A binder to this site on an Rdx family protein has to cover nonpolar side chains, spread over a helix and neighbouring strands, while accommodating the acids and arginines around them. Burying nonpolar surface is generally favorable, but burying a charge without a partner is costly.

Target sequence: MARVEIEYCVPCGYRNRALQVAEGVLAGLETELDECRLTMGDHGVFVVRLDDEVVFDVSEDEFDVDAIVRTVRRAL

Starting nanobody (VHH): QVQLQESGGGLVQAGDSLRLSCAASGRTRFTTFMGWFRQAPGKEREFVAGINFIEDSTHYADFVKGRFTISRDNVKNTVYLQMNSLKPEDTAVYYCAARGGILDSWEVSRFKYWGQGTQVTVSS

Backbone model:
């Protein structure tokens, strides 16, 4: 099973970033996934996970939708 | 959790070649950067060469100057460092290292997984 989760801080205004990642993931990988989930969070969070493993964390990396999608594809 | 095992070190003469291998095991599908660092006695660990698996690109430290080549075997989950025209200054412990993430950075502090190191000694 392959499940993507995008957890984002609602009060931080990260919704558009979360939607960009979701669009990139679905456009490239939807036939290979069982789920792409948006999870509303807080306290500055922006994390993309594949099968519960972190592939992107805004606190440690630079936001880049194409690189995030490639990282997910590589990990499938 | 990723485990890294280096091999191929040894004692050679100046001008000789060596090939180092780093076999990766465990949850390797989340490693996006792998490479080699080295540490000579009394010096800080420094970057040698690495592979960015996201962009499928290679990086080399300036001191390499075309003498070393990094490569990989995806089937074996192994990264290689071909070291040619070795100099006494290349004497060091060579470490394999790996990390996740997407930022293209080769700072020592960003690497989470490390092998135990393999000694390379180049005599004149």
């Amino acid at each position: 099973m392959a499940r993507v989760e995008i957890e984002y801080c609602v009060p931080c205004g990260y919704r558009n970033r979360a939607l960009q990642v979701a669009e990139g993931v679905l456009a490239g990988l939807e036939t290979e996934l069982d789920e792409c989930r948006l999870t509303m969070g807080d306290h500055g969070v922006f994390v993309v996970r594949l099968d519960d493993e972190v592939v992107f964390d805004v606190s440690e990396d630079e936001f880049d939708v194409d690189a995030i999608v490639r990282t997910v594809r590589r990990a499938l | 959790q990723v485990q890294l095992q280096e091999s191929g070190g040894g004692l050679v003469q100046a001008g000789d070649s060596l090939r180092l291998s780093c076999a990766a095991s465990g949850r390797t599908r989340f490693t996006t950067f792998m490479g080699w660092f080295r540490q000579a006695p009394g010096k800080e660990r420094e970057f040698v060469a690495g592979i960015n698996f996201i962009e499928d690109s290679t990086h080399y430290a300036d001191f390499v100057k075309g003498r070393f080549t990094i490569s990989r075997d995806n089937v074996k989950n192994t990264v290689y460092l071909q070291m040619n025209s070795l100099k006494p200054e290349d004497t060091a412990v060579y470490y394999c290292a790996a990390r996740g993430g997407i930022l293209d950075s080769w700072e020592v502090s960003r690497f989470k997984y490390w092998g135990q190191g393999t000694q390379v000694t180049v005599s004149s």

All structures here are models, and every ranking is a prediction drawn from them, with nothing measured. Residues are numbered sequentially along each chain, without an antibody numbering scheme. Substitutions are always in the binder, and each design is made from the current lead, initially the starting nanobody, and compared with it.

The first design combines R27Y, G101Y, I102Y and R110E. Arg27 in CDR1 forms a salt bridge with target Glu53. In CDR3, Gly101 grazes target Val55 and Asp61, Ile102 packs against Phe56, Asp61 and Ala67, and Arg110 hydrogen-bonds to the Glu60 backbone. The design ranks lower, with no reliable pose. Removing arginines and adding an acid may suit this acidic surface poorly.

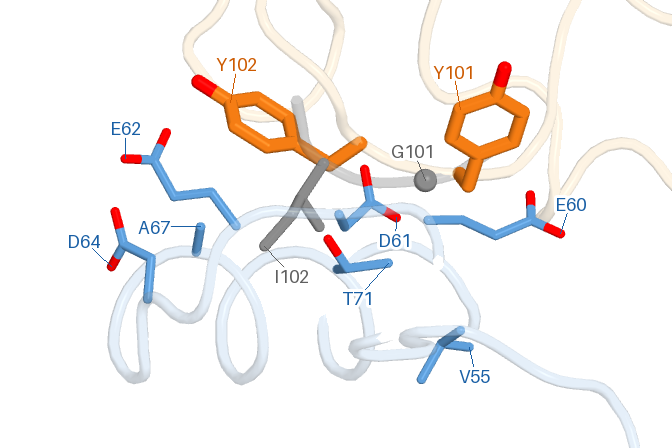
I102Y and G101Y overlaid on the lead's pose near Val55, Asp61 and Ala67, with old side chains gray, new ones orange and target residues blue. Each close-up shows one of several predicted models, with close polar atoms joined by dashes; only those that persist from model to model count as bonds in the text.

Next come R27H, F53W and I54T. Besides the Arg27 salt bridge, these involve CDR2, where Phe53 rests on target Arg74 and Ile54 on Ala67 and Arg70. The result ranks worse and its placement is uncertain. Histidine, being mostly neutral, is probably a poor substitute in a salt bridge.

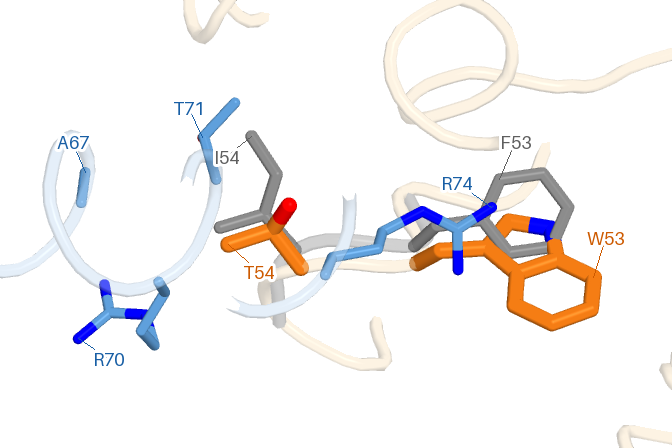
I54T and F53W beside target Ala67, Arg70, Thr71 and Arg74.

F30W, F53Q, I54Q and I102V alter all three loops. Phe30 in CDR1 covers target Leu50, Glu53, Val55 and Ala75, while the others lie against the helix, Ile102 also reaching Phe56 and Asp61. This combination ranks lower, without a settled binding mode. The glutamines may give up useful nonpolar packing.

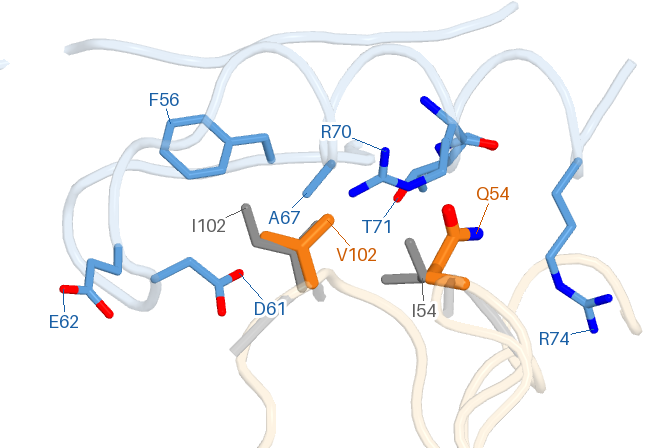
I102V and I54Q overlaid on the lead's pose near target Phe56, Asp61, Ala67 and Arg70.

Another design carries F30I, I54T, G101L and R110Q. It changes the ring on target Val55 and Ala75, the packing on Ala67 and Arg70, the glycine near Asp61 and the donor to Glu60. It ranks worse, and the model cannot place it confidently, so the cause remains open.

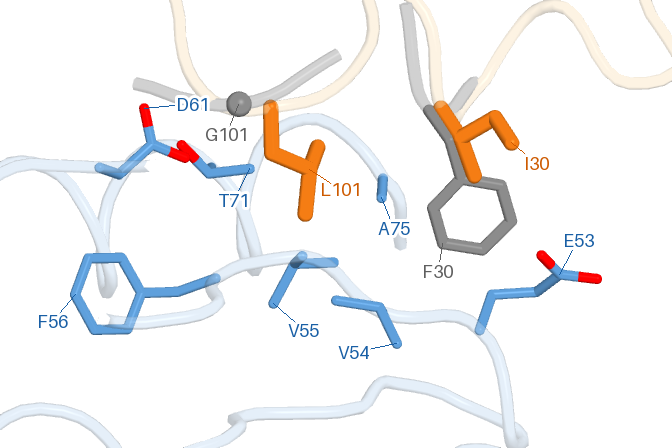
F30I and G101L overlaid on the lead's pose near target Glu53, Val55, Asp61 and Ala75.

R29H, T31I and F53H surround the end of the target helix. Arg29 pairs with target Asp51, packs on Ala75 and hydrogen-bonds to its backbone. Thr31 makes a backbone hydrogen bond to Arg74, on which Phe53 lies. The trio ranks lower and yields no dependable contacts. Histidine may be too short to do the work of Arg29.

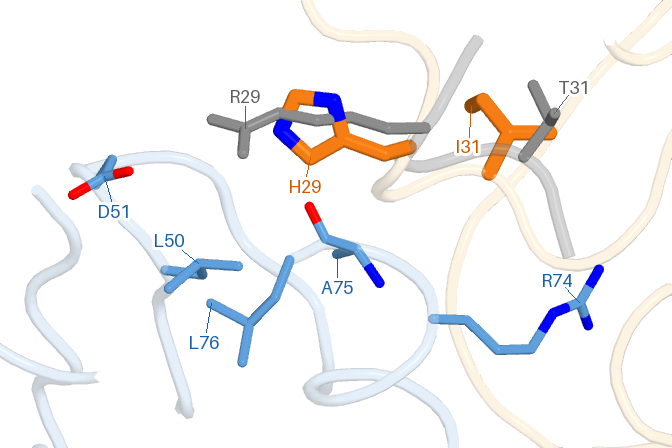
R29H and T31I beside target Asp51, Arg74 and Ala75.

With R29K, F30A, F53W and I54F, the residues in question are those on target Ala75 and on the helix face from Ala67 to Arg74. The ranking is worse and the pose unresolved. Alanine could leave a hollow where the Phe30 ring sits, while the larger CDR2 rings could crowd the helix.

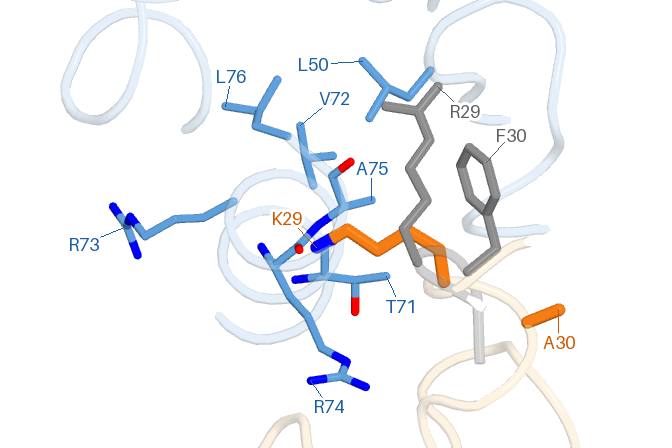
R29K and F30A overlaid on the lead's pose near target Leu50, Arg74 and Ala75.

T28S, G101R, I102P and R110S fall mostly in CDR3, which meets target Phe56, Glu60 and Asp61; Thr28 only brushes Arg74. This design ranks lower, with no trustworthy complex. Ile102 makes a backbone hydrogen bond to Asp61, which proline, constrained and lacking an amide hydrogen, might disturb.

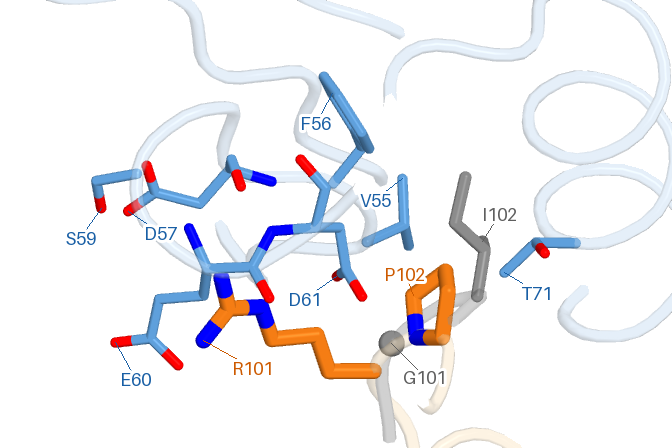
I102P and G101R overlaid on the lead's pose near target Val55, Phe56, Glu60 and Asp61.

R27Q, R29I, T31A and L103E replace the partners of target Glu53 and Asp51, along with residues that make backbone hydrogen bonds to Arg74 and Asp61. The variant ranks worse and has no well-defined position. Charge is a plausible reason, since the salt-bridging arginines go and a glutamate arrives beside an acidic loop.

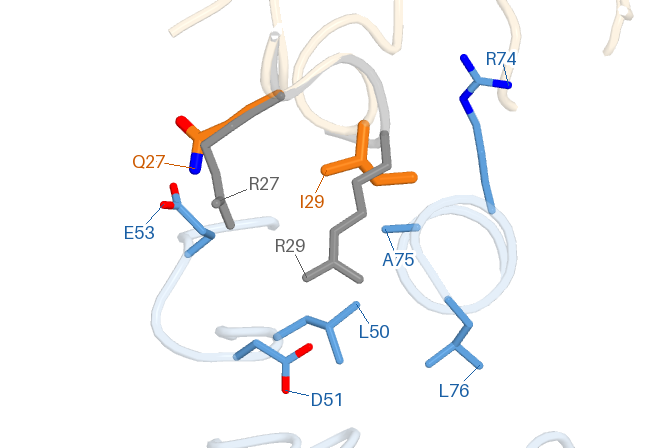
R29I and R27Q overlaid on the lead's pose near target Asp51, Glu53 and Ala75.

G101A adds a single methyl group to the glycine that skims target Val55 and Asp61. It ranks lower, and confidence in the pose is lost. There may be no room for a side chain, or the loop may need a conformation that favors glycine. Either would fit the designs with tyrosine, leucine and arginine here.

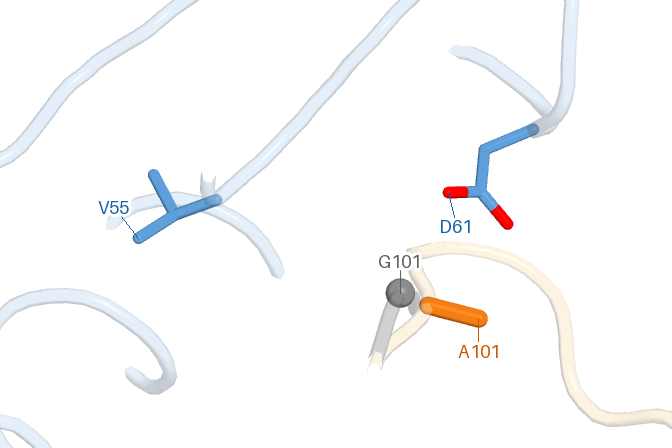
G101A overlaid on the lead's pose near target Val55 and Asp61.

The following design has F30I, T32M, F53L and R110K. The phenylalanines pack around target Val55, Ala75 and Arg74, Thr32 lightly touches Thr71 and Arg74, and Arg110 reaches Glu60. It ranks worse, without a credible pose. Aliphatic side chains may not reproduce the flat contact of the rings.

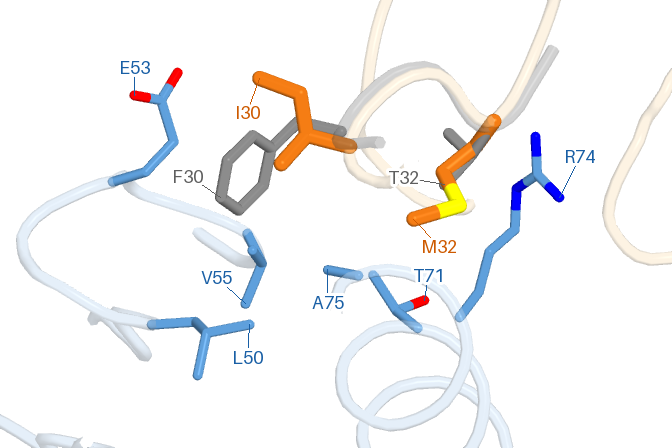
F30I and T32M beside target Val55, Thr71, Arg74 and Ala75.

R29K is then tried alone, keeping a positive charge on the residue that links target Asp51 and Ala75. The ranking is lower and the placement doubtful. Lysine may be unable to serve both partners as a guanidinium group does, which could matter in this background.

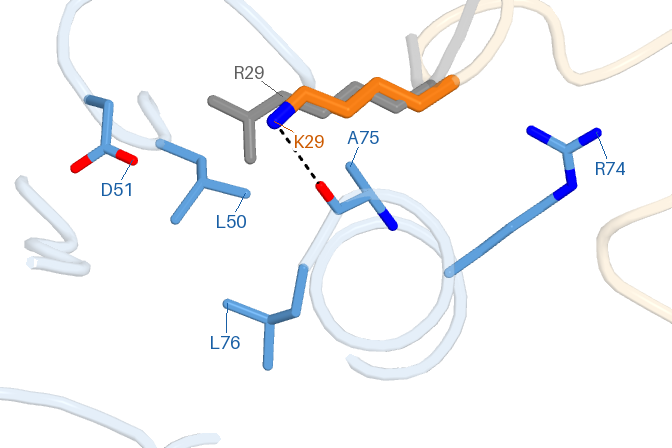
R29K beside target Leu50, Asp51 and Ala75.

T31N exchanges one small polar residue for another at the backbone hydrogen bond to target Arg74. This design ranks worse, with no firm pose. The contacts do not explain why, though losing threonine's β-branch might alter the shape of CDR1.

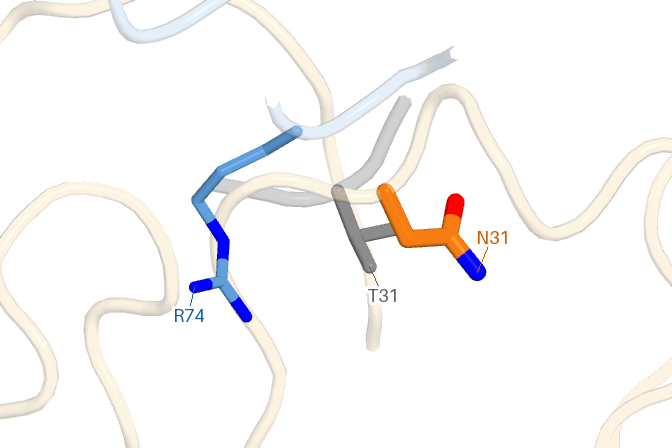
T31N beside target Arg74.

F30A, F53L and I54F remove the rings on target Val55 and Arg74 and introduce one at the contact with Ala67 and Arg70. Together they rank lower, and no convincing complex emerges. Lost packing at position 30 is one candidate explanation, but it is not isolated.

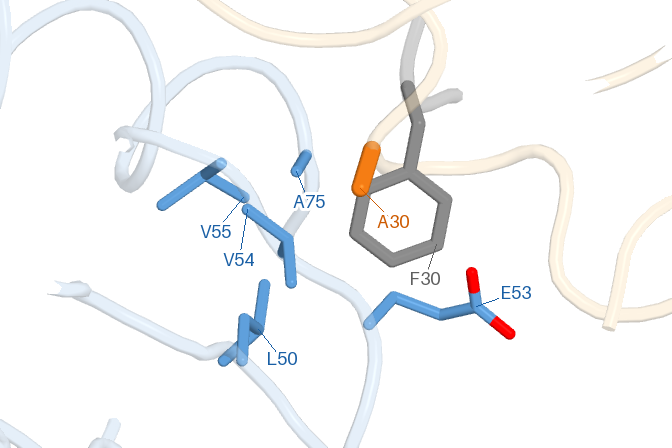
F30A beside target Leu50, Glu53, Val55 and Ala75.

F53L and I54F return with E55D and I102A. The binder's Glu55 forms a salt bridge with target Arg70, and Ile102 sits against Phe56 and Ala67. The design ranks worse, its pose undetermined. Alanine may underfill the space at 102, although the CDR2 changes could equally be responsible.

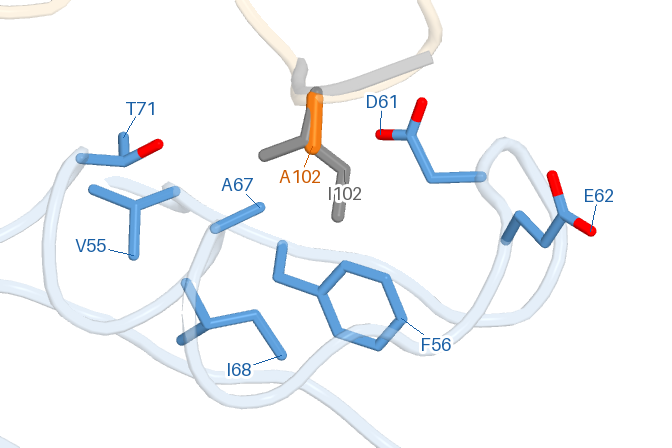
I102A overlaid on the lead's pose near target Phe56, Asp61, Ala67 and Ile68.

I54L moves the branch point of the side chain lying on target Ala67 and Arg70. It ranks higher and becomes the current lead. Leu54 packs on Arg70 and Thr71, and the binder's Leu103 gains contact with target Glu62, while Glu55 now barely reaches Arg70. Leucine's shape probably fits this helix face better, as size and polarity hardly change.

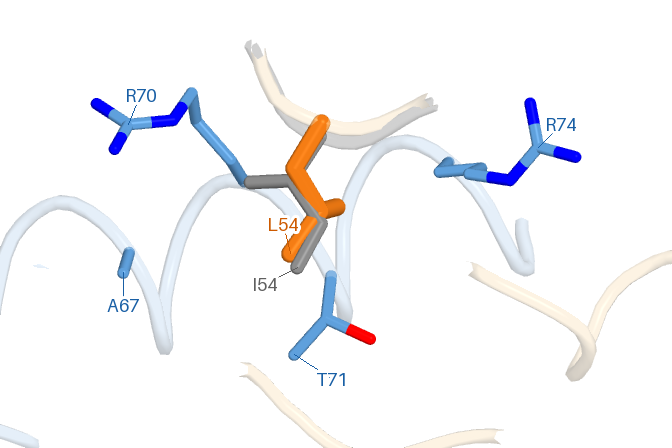
I54L beside target Ala67, Arg70, Thr71 and Arg74.

On that background come R29K, E55Y and L103K. Arg29 links target Asp51 and Ala75, Glu55 is marginally in touch with Arg70, and Leu103 packs on Asp61 and Glu62. The design ranks far higher, and all three substitutions are carried forward. Tyr55 lies on Arg70 and hydrogen-bonds to target Asp66. Lys103 keeps the backbone hydrogen bond to Asp61 and adds a salt bridge with Glu62. Lys29 holds Ala75 but gives up Asp51. Elsewhere, Ile102 gains target Asp64 and Phe30 loses Leu50.

The new polar pairings at 55 and 103 plausibly account for the gain, though neither is tested alone. R29K ranks lower by itself in the starting nanobody, so it may merely be tolerated here.

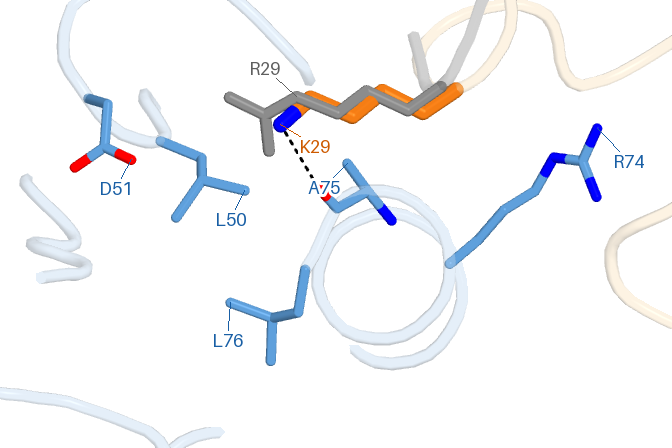
R29K beside target Leu50, Asp51, Arg74 and Ala75.

T31I, G100Q, I102V and D104L follow. Thr31 makes its backbone hydrogen bond to target Arg74, Ile102 packs on Phe56, Asp61, Asp64 and Ala67, and Gly100 and Asp104 have no steady contact. This design ranks better and takes over as the current lead. Ile31 preserves the hydrogen bond and the β-branch. Val102 packs on Phe56, Ala67 and Ile68 and retains the backbone bond to Asp61. Gln100 grazes target Val54, and Leu104 makes no lasting contact. Leu54 picks up Ala67, while Arg110 loses a salt bridge it had formed with Asp61.

Valine may settle better among the nonpolar residues, and removing Asp104 may ease repulsion from the acidic loop, but the credit cannot be divided. T31I and I102V each appear earlier in a lower-ranking design, so context evidently matters.

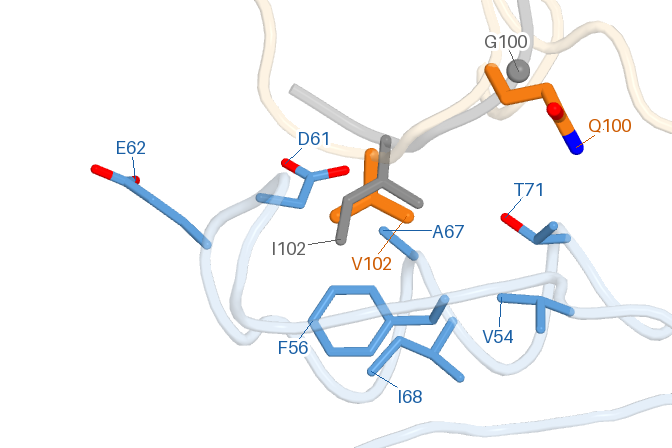
I102V and G100Q beside target Val54, Phe56, Asp61, Ala67 and Ile68.

This last design is the best overall. It ranks far higher than the start and has a confidently predicted interface, carrying R29K, T31I, I54L, E55Y, G100Q, I102V, L103K and D104L.

Final sequence: QVQLQESGGGLVQAGDSLRLSCAASGRTKFITFMGWFRQAPGKEREFVAGINFLYDSTHYADFVKGRFTISRDNVKNTVYLQMNSLKPEDTAVYYCAARQGVKLSWEVSRFKYWGQGTQVTVSS

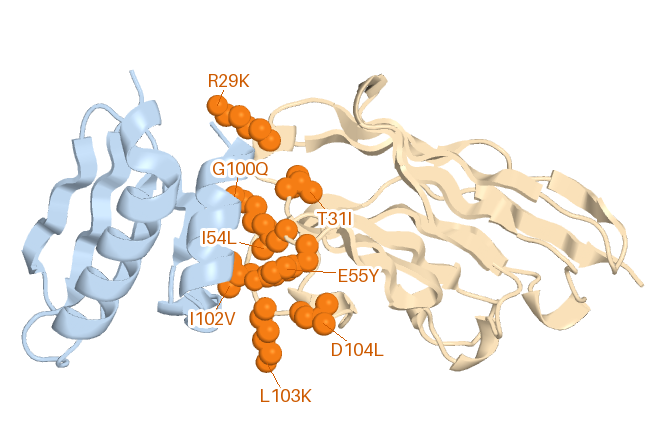
The final complex, with the target pale blue, the binder pale orange and side chains that differ from the start as orange spheres.

For this target, the predictions favor nonpolar packing along the helix and strands, with polar partners at the edges. In CDR2, that means leucine at 54 against target Ala67, Arg70 and Thr71, the only gain traced to a single substitution. It is flanked by Phe53 on Arg74 and by Tyr55, whose ring covers Arg70 while its hydroxyl can reach Asp66. In CDR3, the favored arrangement is glycine at 101, a branched aliphatic residue at 102 against target Phe56, Ala67 and Ile68, and lysine at 103 facing Glu62, with the backbone bonded to Asp61. CDR1 supplies Arg27 for target Glu53, a long basic residue at 29 for the Ala75 backbone, Phe30 over Val55 and Ala75, and a β-branched residue at 31 beside Arg74.

The predictions disfavor a side chain at 101 and asparagine at 31, at least in the starting background. Designs that add acids to CDR3 or replace Arg27, Phe30 or Phe53 also rank lower, but always with other substitutions present, so those cautions are less certain.